# Mutations at the interface of an antibody Fv and a bacterial DNA-binding protein

A loop histidine, contacted by both antibody chains, distinguished the binding site on the target, a DNA-binding protein from Enterobacteriaceae. Nothing was measured in a laboratory: every structure and outcome was a computed prediction.

Target: MLRQSDINQAFRESILRNSKGYQYLHTRDFVSSLVCRGIHLSYSEANRWIERYQSCFADKTPDHTENRLWILRNMGRVM

Starting Fv: VH: QITLKESGPTLVKPTQTLTLTCTFSGFSPGTNVPQGSWIRQPPGKALEWLASILRDNDKYNNPSLKSRLTVTKDTSKNQVVLTMTNMDPVDTATYYCARVAITLNGKPLLNIWGQGTLVTVSS VL: DIQMTQSPSSLSTSVGDRVTITCRASQDISNFLAWYQQKPGKAPKLLIYAADNLESGVASRFSGSGSGTDFTFTISSLQPEDVATYFCQQYNNDLLTFGQGTKLEIK

Modelled complex:
Amino acid sequence: MLRQSDINQAFRESILRNSKGYQYLHTRDFVSSLVCRGIHLSYSEANRWIERYQSCFADKTPDHTENRLWILRNMGRVM
Amino acid sequence: QITLKESGPTLVKPTQTLTLTCTFSGFSPGTNVPQGSWIRQPPGKALEWLASILRDNDKYNNPSLKSRLTVTKDTSKNQVVLTMTNMDPVDTATYYCARVAITLNGKPLLNIWGQGTLVTVSS
Amino acid sequence: DIQMTQSPSSLSTSVGDRVTITCRASQDISNFLAWYQQKPGKAPKLLIYAADNLESGVASRFSGSGSGTDFTFTISSLQPEDVATYFCQQYNNDLLTFGQGTKLEIK
């Protein structure tokens, strides 16, 4: 049985941080984390899932490959 | 990388009970509940699915083998265990375990296989 | 249960040839059909899932098609390393079933 909570956990565990603390991931990292949890998604399916359920991440892929680069939006910052 | 390894006896006498263990490796401790299937292949013959154990202890057995099969799991050891009773020379085969991955449609896909272990049933 | 019938049972052809293997299900399985490659003495390897989706890391010369009951597996240009037995397998339900296999050899 496929559970949304398992996919959410795989997503959270695939998130990396750069030296400035910005959160990001590549689709490959998310798919790898899903495989560890017994879930099989293609890159296309994973990307559609991120678009639908993780709207706070933006697609910043330079070449629009299916191994996309997702970066957490810096929303709500006030100078 | 996730890998599976079958272990157990390679020679069994007729009427004895076979116990095989599949050990899952390559993931962080406590991050997975093993989901697995057992498949056998007699020498030179087709693959035959035996049993599966999924999340929440959902279990499925090949109806042609009736109640000879029991599949269990030990999450703390990342293991799936097959027990097959009343072994006979016709049960001589290579026994594989395979990892079940659940698709978006909720379907059980066998995406990673162990190397298999030959079990010979002979007097 | 759902029976899977493969054709041909064996096939001998030349490097560079196009190879076609068929698989028929005894009832509608939608597209929940996988193809496996099994080299001699080795475990099966998943090549194709959902009838026509290539598993990650699998060469692009492999492809699949079909839905419902009739499915086709194709190698566009046979390579020496493709000597193996190929199996279809339905996963439409939890009672998994395999085709009997197609043994592929090179002349």
């Amino acid at each position: 049985m496929l559970r949304q909570s398992d996919i959410n956990q795989a997503f959270r565990e695939s998130i990396l941080r750069n030296s400035k603390g910005y959160q990001y991931l590549h689709t490959r990292d998310f798919v790898s984390s899903l495989v560890c949890r017994g879930i099989h998604l293609s890159y296309s399916e994973a990307n559609r899932w991120i678009e639908r359920y993780q709207s706070c991440f933006a697609d910043k892929t330079p070449d629009h490959t299916e191994n996309r680069l997702w970066i957490l939006r810096n929303m709500g910052r006030v100078m | 990388q996730i890998t599976l390894k079958e272990s157990g006896p390679t020679l069994v006498k007729p009427t004895q009970t076979l116990t095989l263990t599949c050990t899952f490796s390559g993931f962080s401790p406590g991050t997975n509940v093993p989901q697995g299937s057992w498949i056998r292949q007699p020498p030179g013959k087709a693959l035959e699915w035996l049993a599966s154990i999924l999340r929440d202890n959902d279990k499925y057995n090949n109806p042609s083998l009736k109640s000879r099969l029991t599949v269990t799991k030990d999450t703390s050891k990342n293991q799936v265990v097959l027990t097959m009773t009343n072994m006979d020379p016709v049960d001589t085969a290579t026994y594989y375990c395979a990892r079940v991955a659940i698709t978006l449609n909720g379907k059980p896909l066998l995406n990673i296989w162990g190397q298999g272990t030959l079990v010979t049933v002979s007097s | 249960d759902i029976q899977m019938t493969q054709s041909p049972s064996s096939l001998s052809t030349s490097v560079g040839d196009r190879v076609t293997i068929t698989c028929r299900a005894s009832q509608d399985i939608s597209n929940f059909l996988a193809w496996y490659q099994q080299k001699p003495g080795k475990a099966p390897k998943l090549l194709i899932y959902a009838a026509d989706n290539l598993e990650s890391g699998v060469a692009s010369r492999f492809s699949g098609s079909g839905s419902g009951t009739d499915f086709t597996f194709t190698i566009s240009s046979l390579q020496p390393e493709d000597v193996a037995t190929y199996f279809c397998q339905q996963y439409n339900n939890d009672l998994l079933t395999f085709g009997q296999g197609t043994k592929l050899e090179i002349k």

Numbering ran sequentially along each chain, without an antibody scheme. The histidine, target His40, followed a helix ending in Val35, Cys36 and Arg37, and the target's N-terminus lay nearby. Each variant was made from, and compared with, the best design so far, termed the baseline.

## 1. Heavy-chain Pro34

The first variant had isoleucine in place of Pro34, a CDR-H1 residue without lasting target contact. Our model estimated that this boosted binding, and it became the baseline. Isoleucine made no lasting contact either, so the benefit may have come through loop conformation.

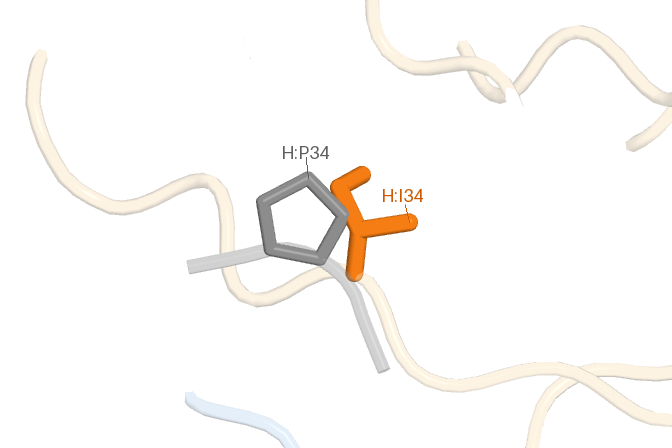
Isoleucine (orange) in place of heavy-chain Pro34 (gray), with no target residue (blue elsewhere) near enough to draw. Here and below, any dashes link polar atoms that lie close in one sampled model; only those that persist from model to model count as bonds in the text.

## 2. Heavy-chain Asn111

Arginine was put in place of Asn111, which rested against target His40 from CDR-H3. In this binder, the mutation greatly reduced predicted binding. No reliable complex emerged; a long cationic side chain perhaps suited the histidine's surroundings poorly.

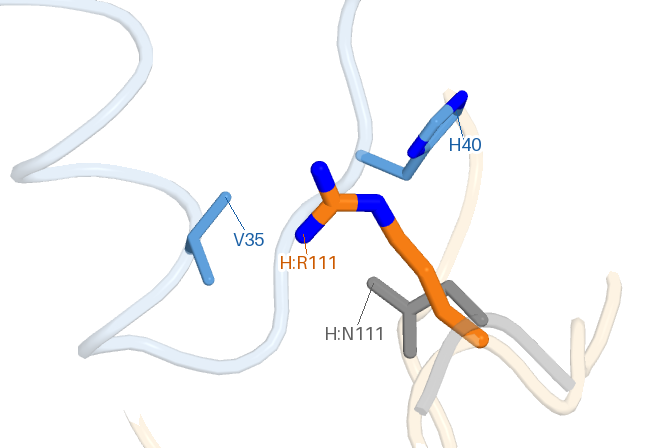
Arginine in place of heavy-chain Asn111, with target Val35 and His40.

## 3. Heavy-chain Arg55

Tyrosine was tested in place of Arg55 in CDR-H2, which formed a salt bridge with target Asp6 and lay against the like-charged Arg3. Were it adopted, the target was expected to be held far more weakly. The binding mode became uncertain, plausibly because tyrosine could not replace the salt bridge.

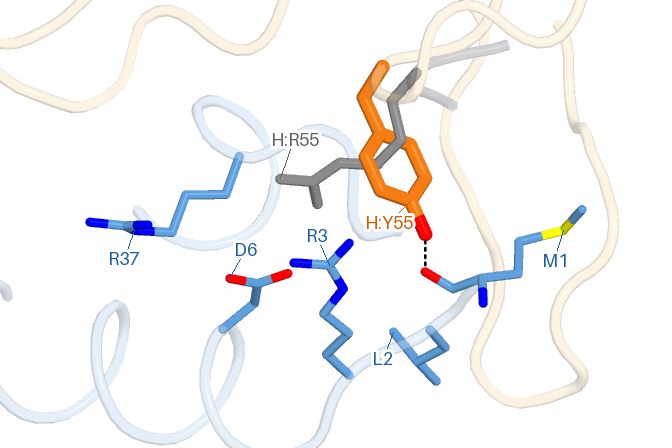
Tyrosine in place of heavy-chain Arg55, with target Arg3 and Asp6.

## 4. Heavy-chain Thr103

CDR-H3 received tyrosine in place of Thr103, which grazed target Leu2 and His40. Predicted affinity afterwards was sharply reduced. The Fv could not be placed reliably, and the ring may have crowded the interface.

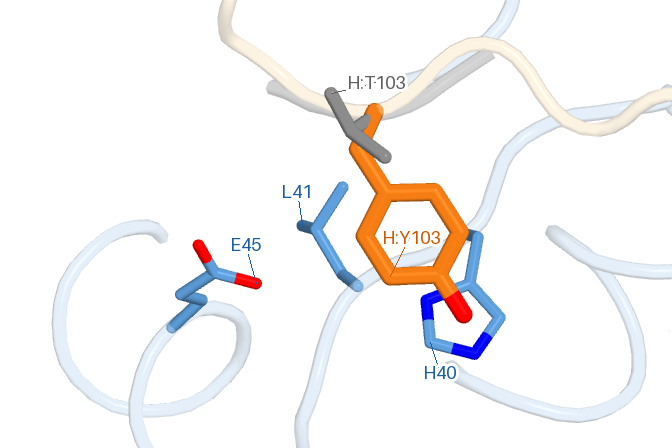
Tyrosine in place of heavy-chain Thr103, overlaid on the baseline pose, with target His40, Leu41 and Glu45.

## 5. Heavy-chain Gln35

Glycine stood in place of Gln35, a CDR-H1 residue that brushed target Met1 and Gly38. Modelled binding by this variant trailed that of the baseline. Glycine made no persistent contact. Other residues gained packing against target Met1 and Cys36, but losses included the salt bridge from heavy-chain Asp56 to target Arg3, suggesting that glutamine had helped position the loops.

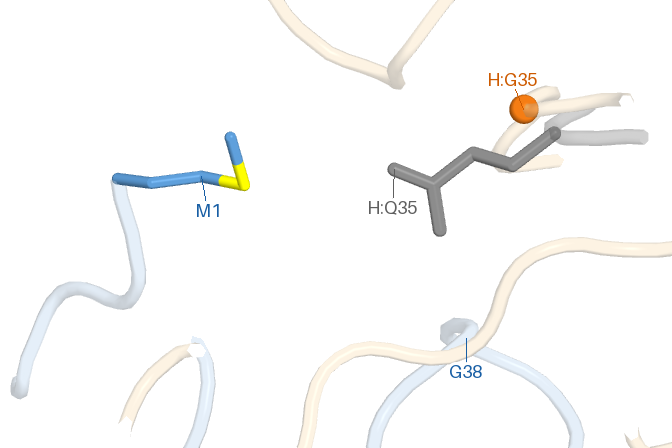
Glycine in place of heavy-chain Gln35, with target Met1 and Gly38.

## 6. Heavy-chain Arg99, Ala101 and Thr103

This variant combined tyrosine in place of both Arg99 and Ala101 with tryptophan in place of Thr103. Arg99 had hydrogen-bonded to the target backbone at Val35 and Cys36, Ala101 had packed against target His40, and Thr103 had made only glancing contact. The computed effect was essentially a large loss of binding. No dependable structure resulted; lost hydrogen bonds or added bulk could have been responsible.

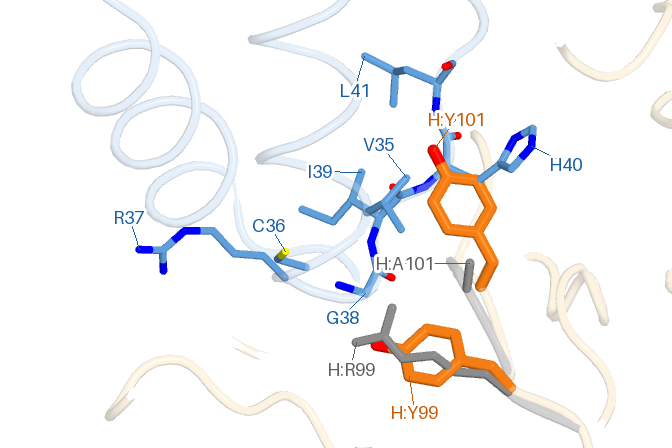
Tyrosines in place of heavy-chain Arg99 and Ala101, overlaid on the baseline pose, with target Val35 through Leu41.

## 7. Heavy-chain Ser28, Arg55 and Arg99

Threonine in place of Ser28, which skimmed target Cys36, accompanied glutamate in place of Arg55 and tyrosine in place of Arg99, the partners of target Asp6 and the helix backbone. Our model estimated that these mutations greatly diminished binding. The complex was unresolved. Glutamate might have repelled target Asp6, but no mutation was isolated.

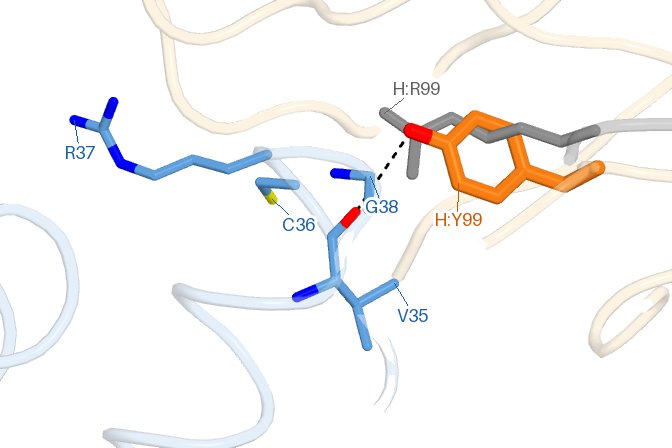
Tyrosine in place of heavy-chain Arg99, with target Val35 through Gly38.

## 8. Light-chain Glu55

Leucine was introduced in place of Glu55, which hydrogen-bonded to target His40 from CDR-L2. In this Fv, leucine severely reduced predicted binding. No clear arrangement was found, possibly because a hydrocarbon side chain could not supply that bond.

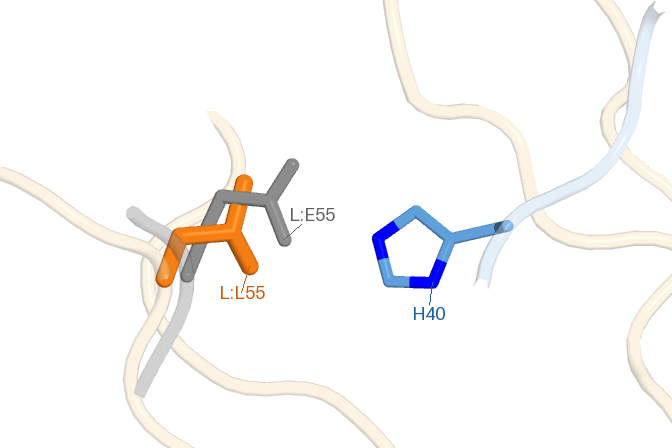
Leucine in place of light-chain Glu55, overlaid on the baseline pose, with target His40.

## 9. Heavy-chain Leu109

CDR-H3 took aspartate in place of Leu109, which leaned on target His40. With this mutation, the target was predicted to be held much more weakly. The contacts could not be established, but a short carboxylate probably removed nonpolar cover from the histidine ring.

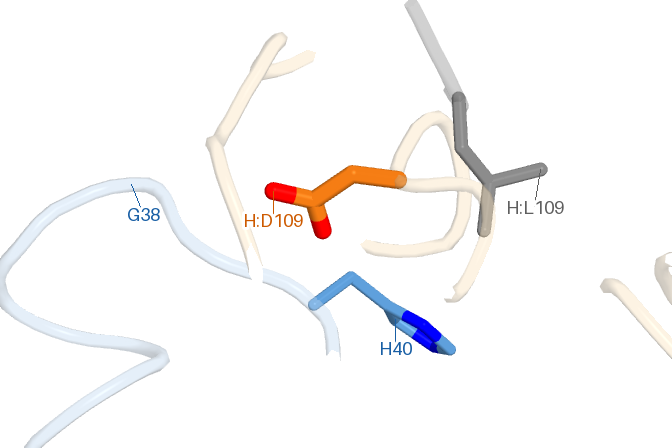
Aspartate in place of heavy-chain Leu109, overlaid on the baseline pose, with target Gly38 and His40.

## 10. Heavy-chain Gly106

Aspartate was put in place of Gly106, a CDR-H3 residue without stable target contact. Computed affinity improved, and the mutation joined the baseline. Asp106 packed against target Met1 and Leu2 and hydrogen-bonded to the Leu2 backbone, apparently tethering the loop to the target's N-terminus.

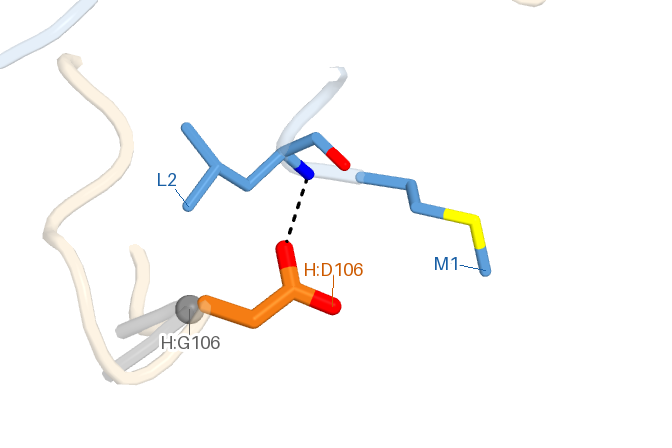
Aspartate in place of heavy-chain Gly106, with target Met1 and Leu2.

## 11. Heavy-chain Thr31

CDR-H1 received asparagine in place of Thr31, which lightly touched target Glu13, Cys36 and Arg37. Predicted binding resembled that of the baseline, which was retained. Asparagine only grazed target Cys36 and Arg37, consistent with a tolerant, peripheral position.

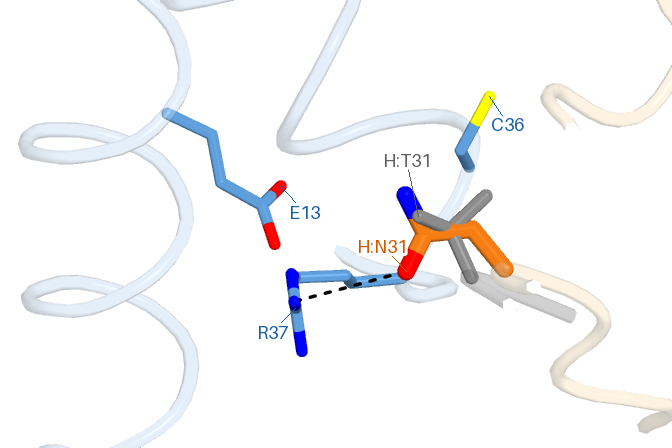
Asparagine in place of heavy-chain Thr31, with target Glu13, Cys36 and Arg37.

## 12. Heavy-chain Thr31, Asn32 and Ile102

Asparagine in place of Thr31 was combined with valine in place of Asn32 and glycine in place of Ile102. Thr31 and Asn32 had brushed target Cys36, while Ile102 had packed against target Leu2 and formed backbone-to-backbone hydrogen bonds with Gly38 and His40. What the combination did was greatly reduce modelled binding. No trustworthy complex was obtained. Glycine may have removed packing and loosened the backbone pairing; the asparagine had been neutral alone, but the valine could also have contributed.

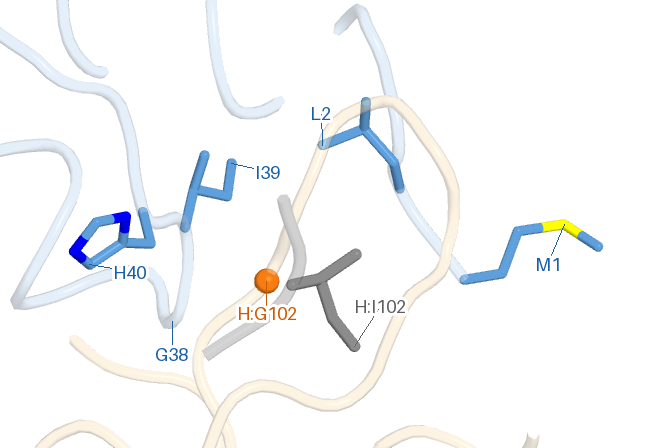
Glycine in place of heavy-chain Ile102, overlaid on the baseline pose, with target Leu2, Gly38 and His40.

## 13. Heavy-chain Thr31

Histidine was tested in place of Thr31, with its faint contacts to target Glu13, Cys36 and Arg37. Our model estimated that binding was essentially unchanged, and threonine stayed. Histidine lay against target Arg37 and hydrogen-bonded to it, evidently for little net gain.

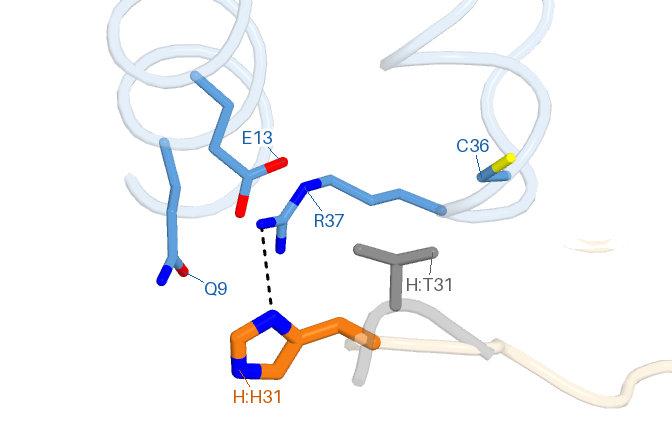
Histidine in place of heavy-chain Thr31, with target Glu13, Cys36 and Arg37.

## 14. Heavy-chain Asp106

Asparagine stood in place of Asp106, which engaged target Met1 and Leu2. In this binder, it did not appreciably alter predicted binding, so aspartate remained. Asparagine kept the packing and backbone hydrogen bond at target Leu2, suggesting that the charge was dispensable.

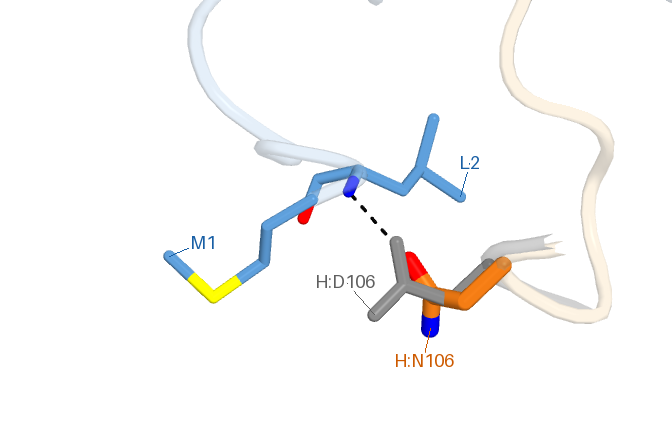
Asparagine in place of heavy-chain Asp106, with target Met1 and Leu2.

## 15. Light-chain Tyr49

Arginine was introduced in place of Tyr49, a framework residue lying against target His40. Were it adopted, a far weaker hold on the target was expected. The Fv's position became uncertain; a flexible cation presumably supported the histidine less well than an aromatic ring.

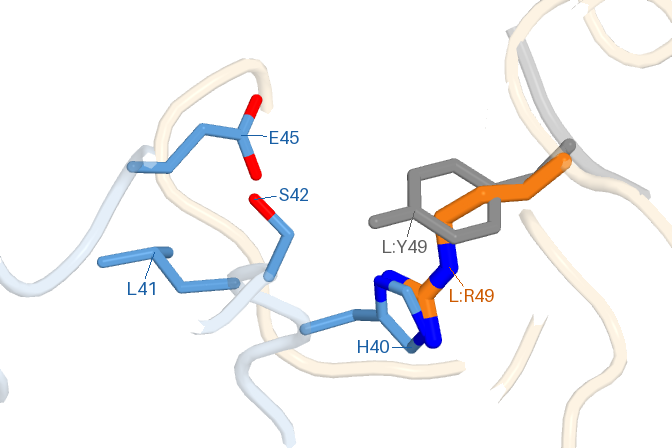
Arginine in place of light-chain Tyr49, overlaid on the baseline pose, with target His40 and Glu45.

## 16. Heavy-chain Pro29, Asn57 and Asn111

This variant had serine in place of Pro29, aspartate in place of Asn57 and tyrosine in place of Asn111. Of these, only Asn111 had consistently touched the target, at His40. Predicted binding surpassed that of the baseline, and all three mutations were carried forward.

Ser29 hydrogen-bonded to target Glu13 and packed against Cys36, Tyr111 spanned target Val35 and His40, and Asp57 made no lasting contact. Heavy-chain Phe27 gained packing, and Val33 a backbone hydrogen bond, with target Cys36, while heavy-chain Ala101 reached target Ile39. A better-seated CDR-H1 and a broader aromatic surface may both have helped, but their contributions could not be separated.

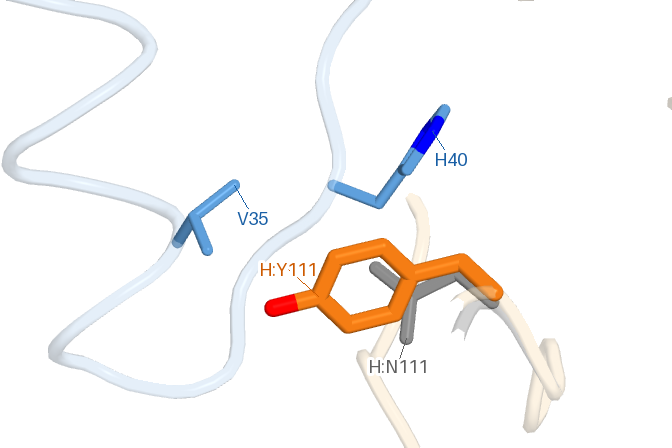
Tyrosine in place of heavy-chain Asn111, with target Val35 and His40.

## 17. Light-chain Asn53

CDR-L2 took arginine in place of Asn53, which lacked persistent target contact. Computed affinity was about the same, and the baseline stood. Arginine formed a salt bridge with target Glu45, perhaps offset by repulsion from nearby target Arg48.

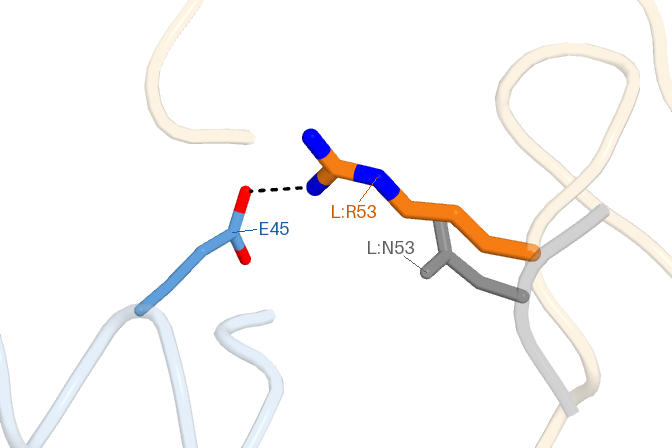
Arginine in place of light-chain Asn53, with target Glu45.

## 18. Heavy-chain Asn32

Glutamine was put in place of Asn32, which skimmed target Cys36. It basically left predicted binding as it was and was not kept. Its own contact stayed marginal. New hydrogen bonds from heavy-chain Ser28 and Thr31 to target Ser32 and Glu13, respectively, brought no evident benefit, for unclear reasons.

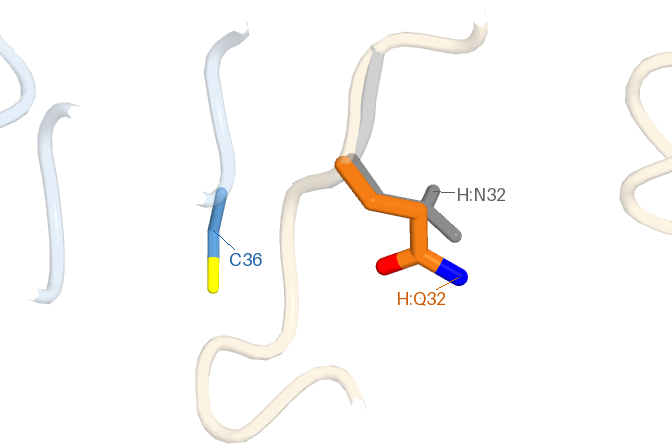
Glutamine in place of heavy-chain Asn32, with target Cys36.

## The final design and the target's preferences

Variant 16 was the best overall, carrying heavy-chain Ser29, Ile34, Asp57, Asp106 and Tyr111. Its predicted binding far exceeded that of the starting Fv, although confidence in the interface was moderate.

Final Fv: VH: QITLKESGPTLVKPTQTLTLTCTFSGFSSGTNVIQGSWIRQPPGKALEWLASILRDDDKYNNPSLKSRLTVTKDTSKNQVVLTMTNMDPVDTATYYCARVAITLNDKPLLYIWGQGTLVTVSS VL: DIQMTQSPSSLSTSVGDRVTITCRASQDISNFLAWYQQKPGKAPKLLIYAADNLESGVASRFSGSGSGTDFTFTISSLQPEDVATYFCQQYNNDLLTFGQGTKLEIK

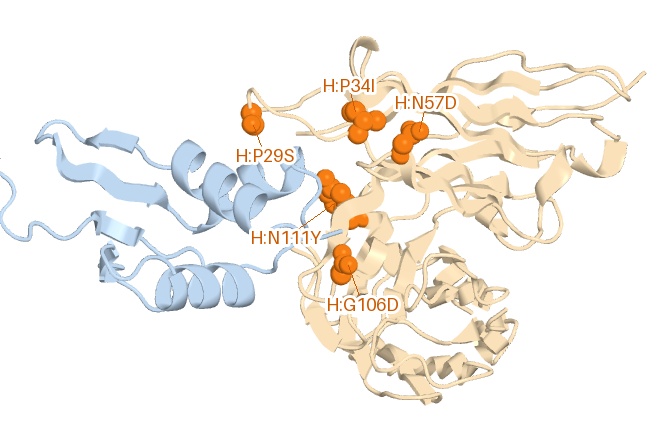
The final complex, with the target pale blue, the Fv pale orange and the mutated side chains as orange spheres.

The predictions favored surrounding target His40 with nonpolar and aromatic side chains (heavy-chain Ala101, Leu109 and Tyr111, and light-chain Tyr49), with light-chain Glu55 as a hydrogen-bond partner. Toward the target's N-terminus, they favored a heavy chain with hydrophobic Ile102, a short polar residue such as aspartate or asparagine at 106, and Arg55 and Asp56 opposite target Asp6 and Arg3. Heavy-chain Arg99 and CDR-H1 held the target helix around Cys36 through packing and hydrogen bonds to its backbone. Within that loop, isoleucine was preferred to proline at 34, and glutamine to glycine at 35.

The predictions disfavored charged replacements for the residues packed around target His40, loss of light-chain Glu55 or heavy-chain Arg55, and aromatic bulk at heavy-chain position 103. Extra polar contacts from heavy-chain position 31 or light-chain position 53 offered no clear predicted gain.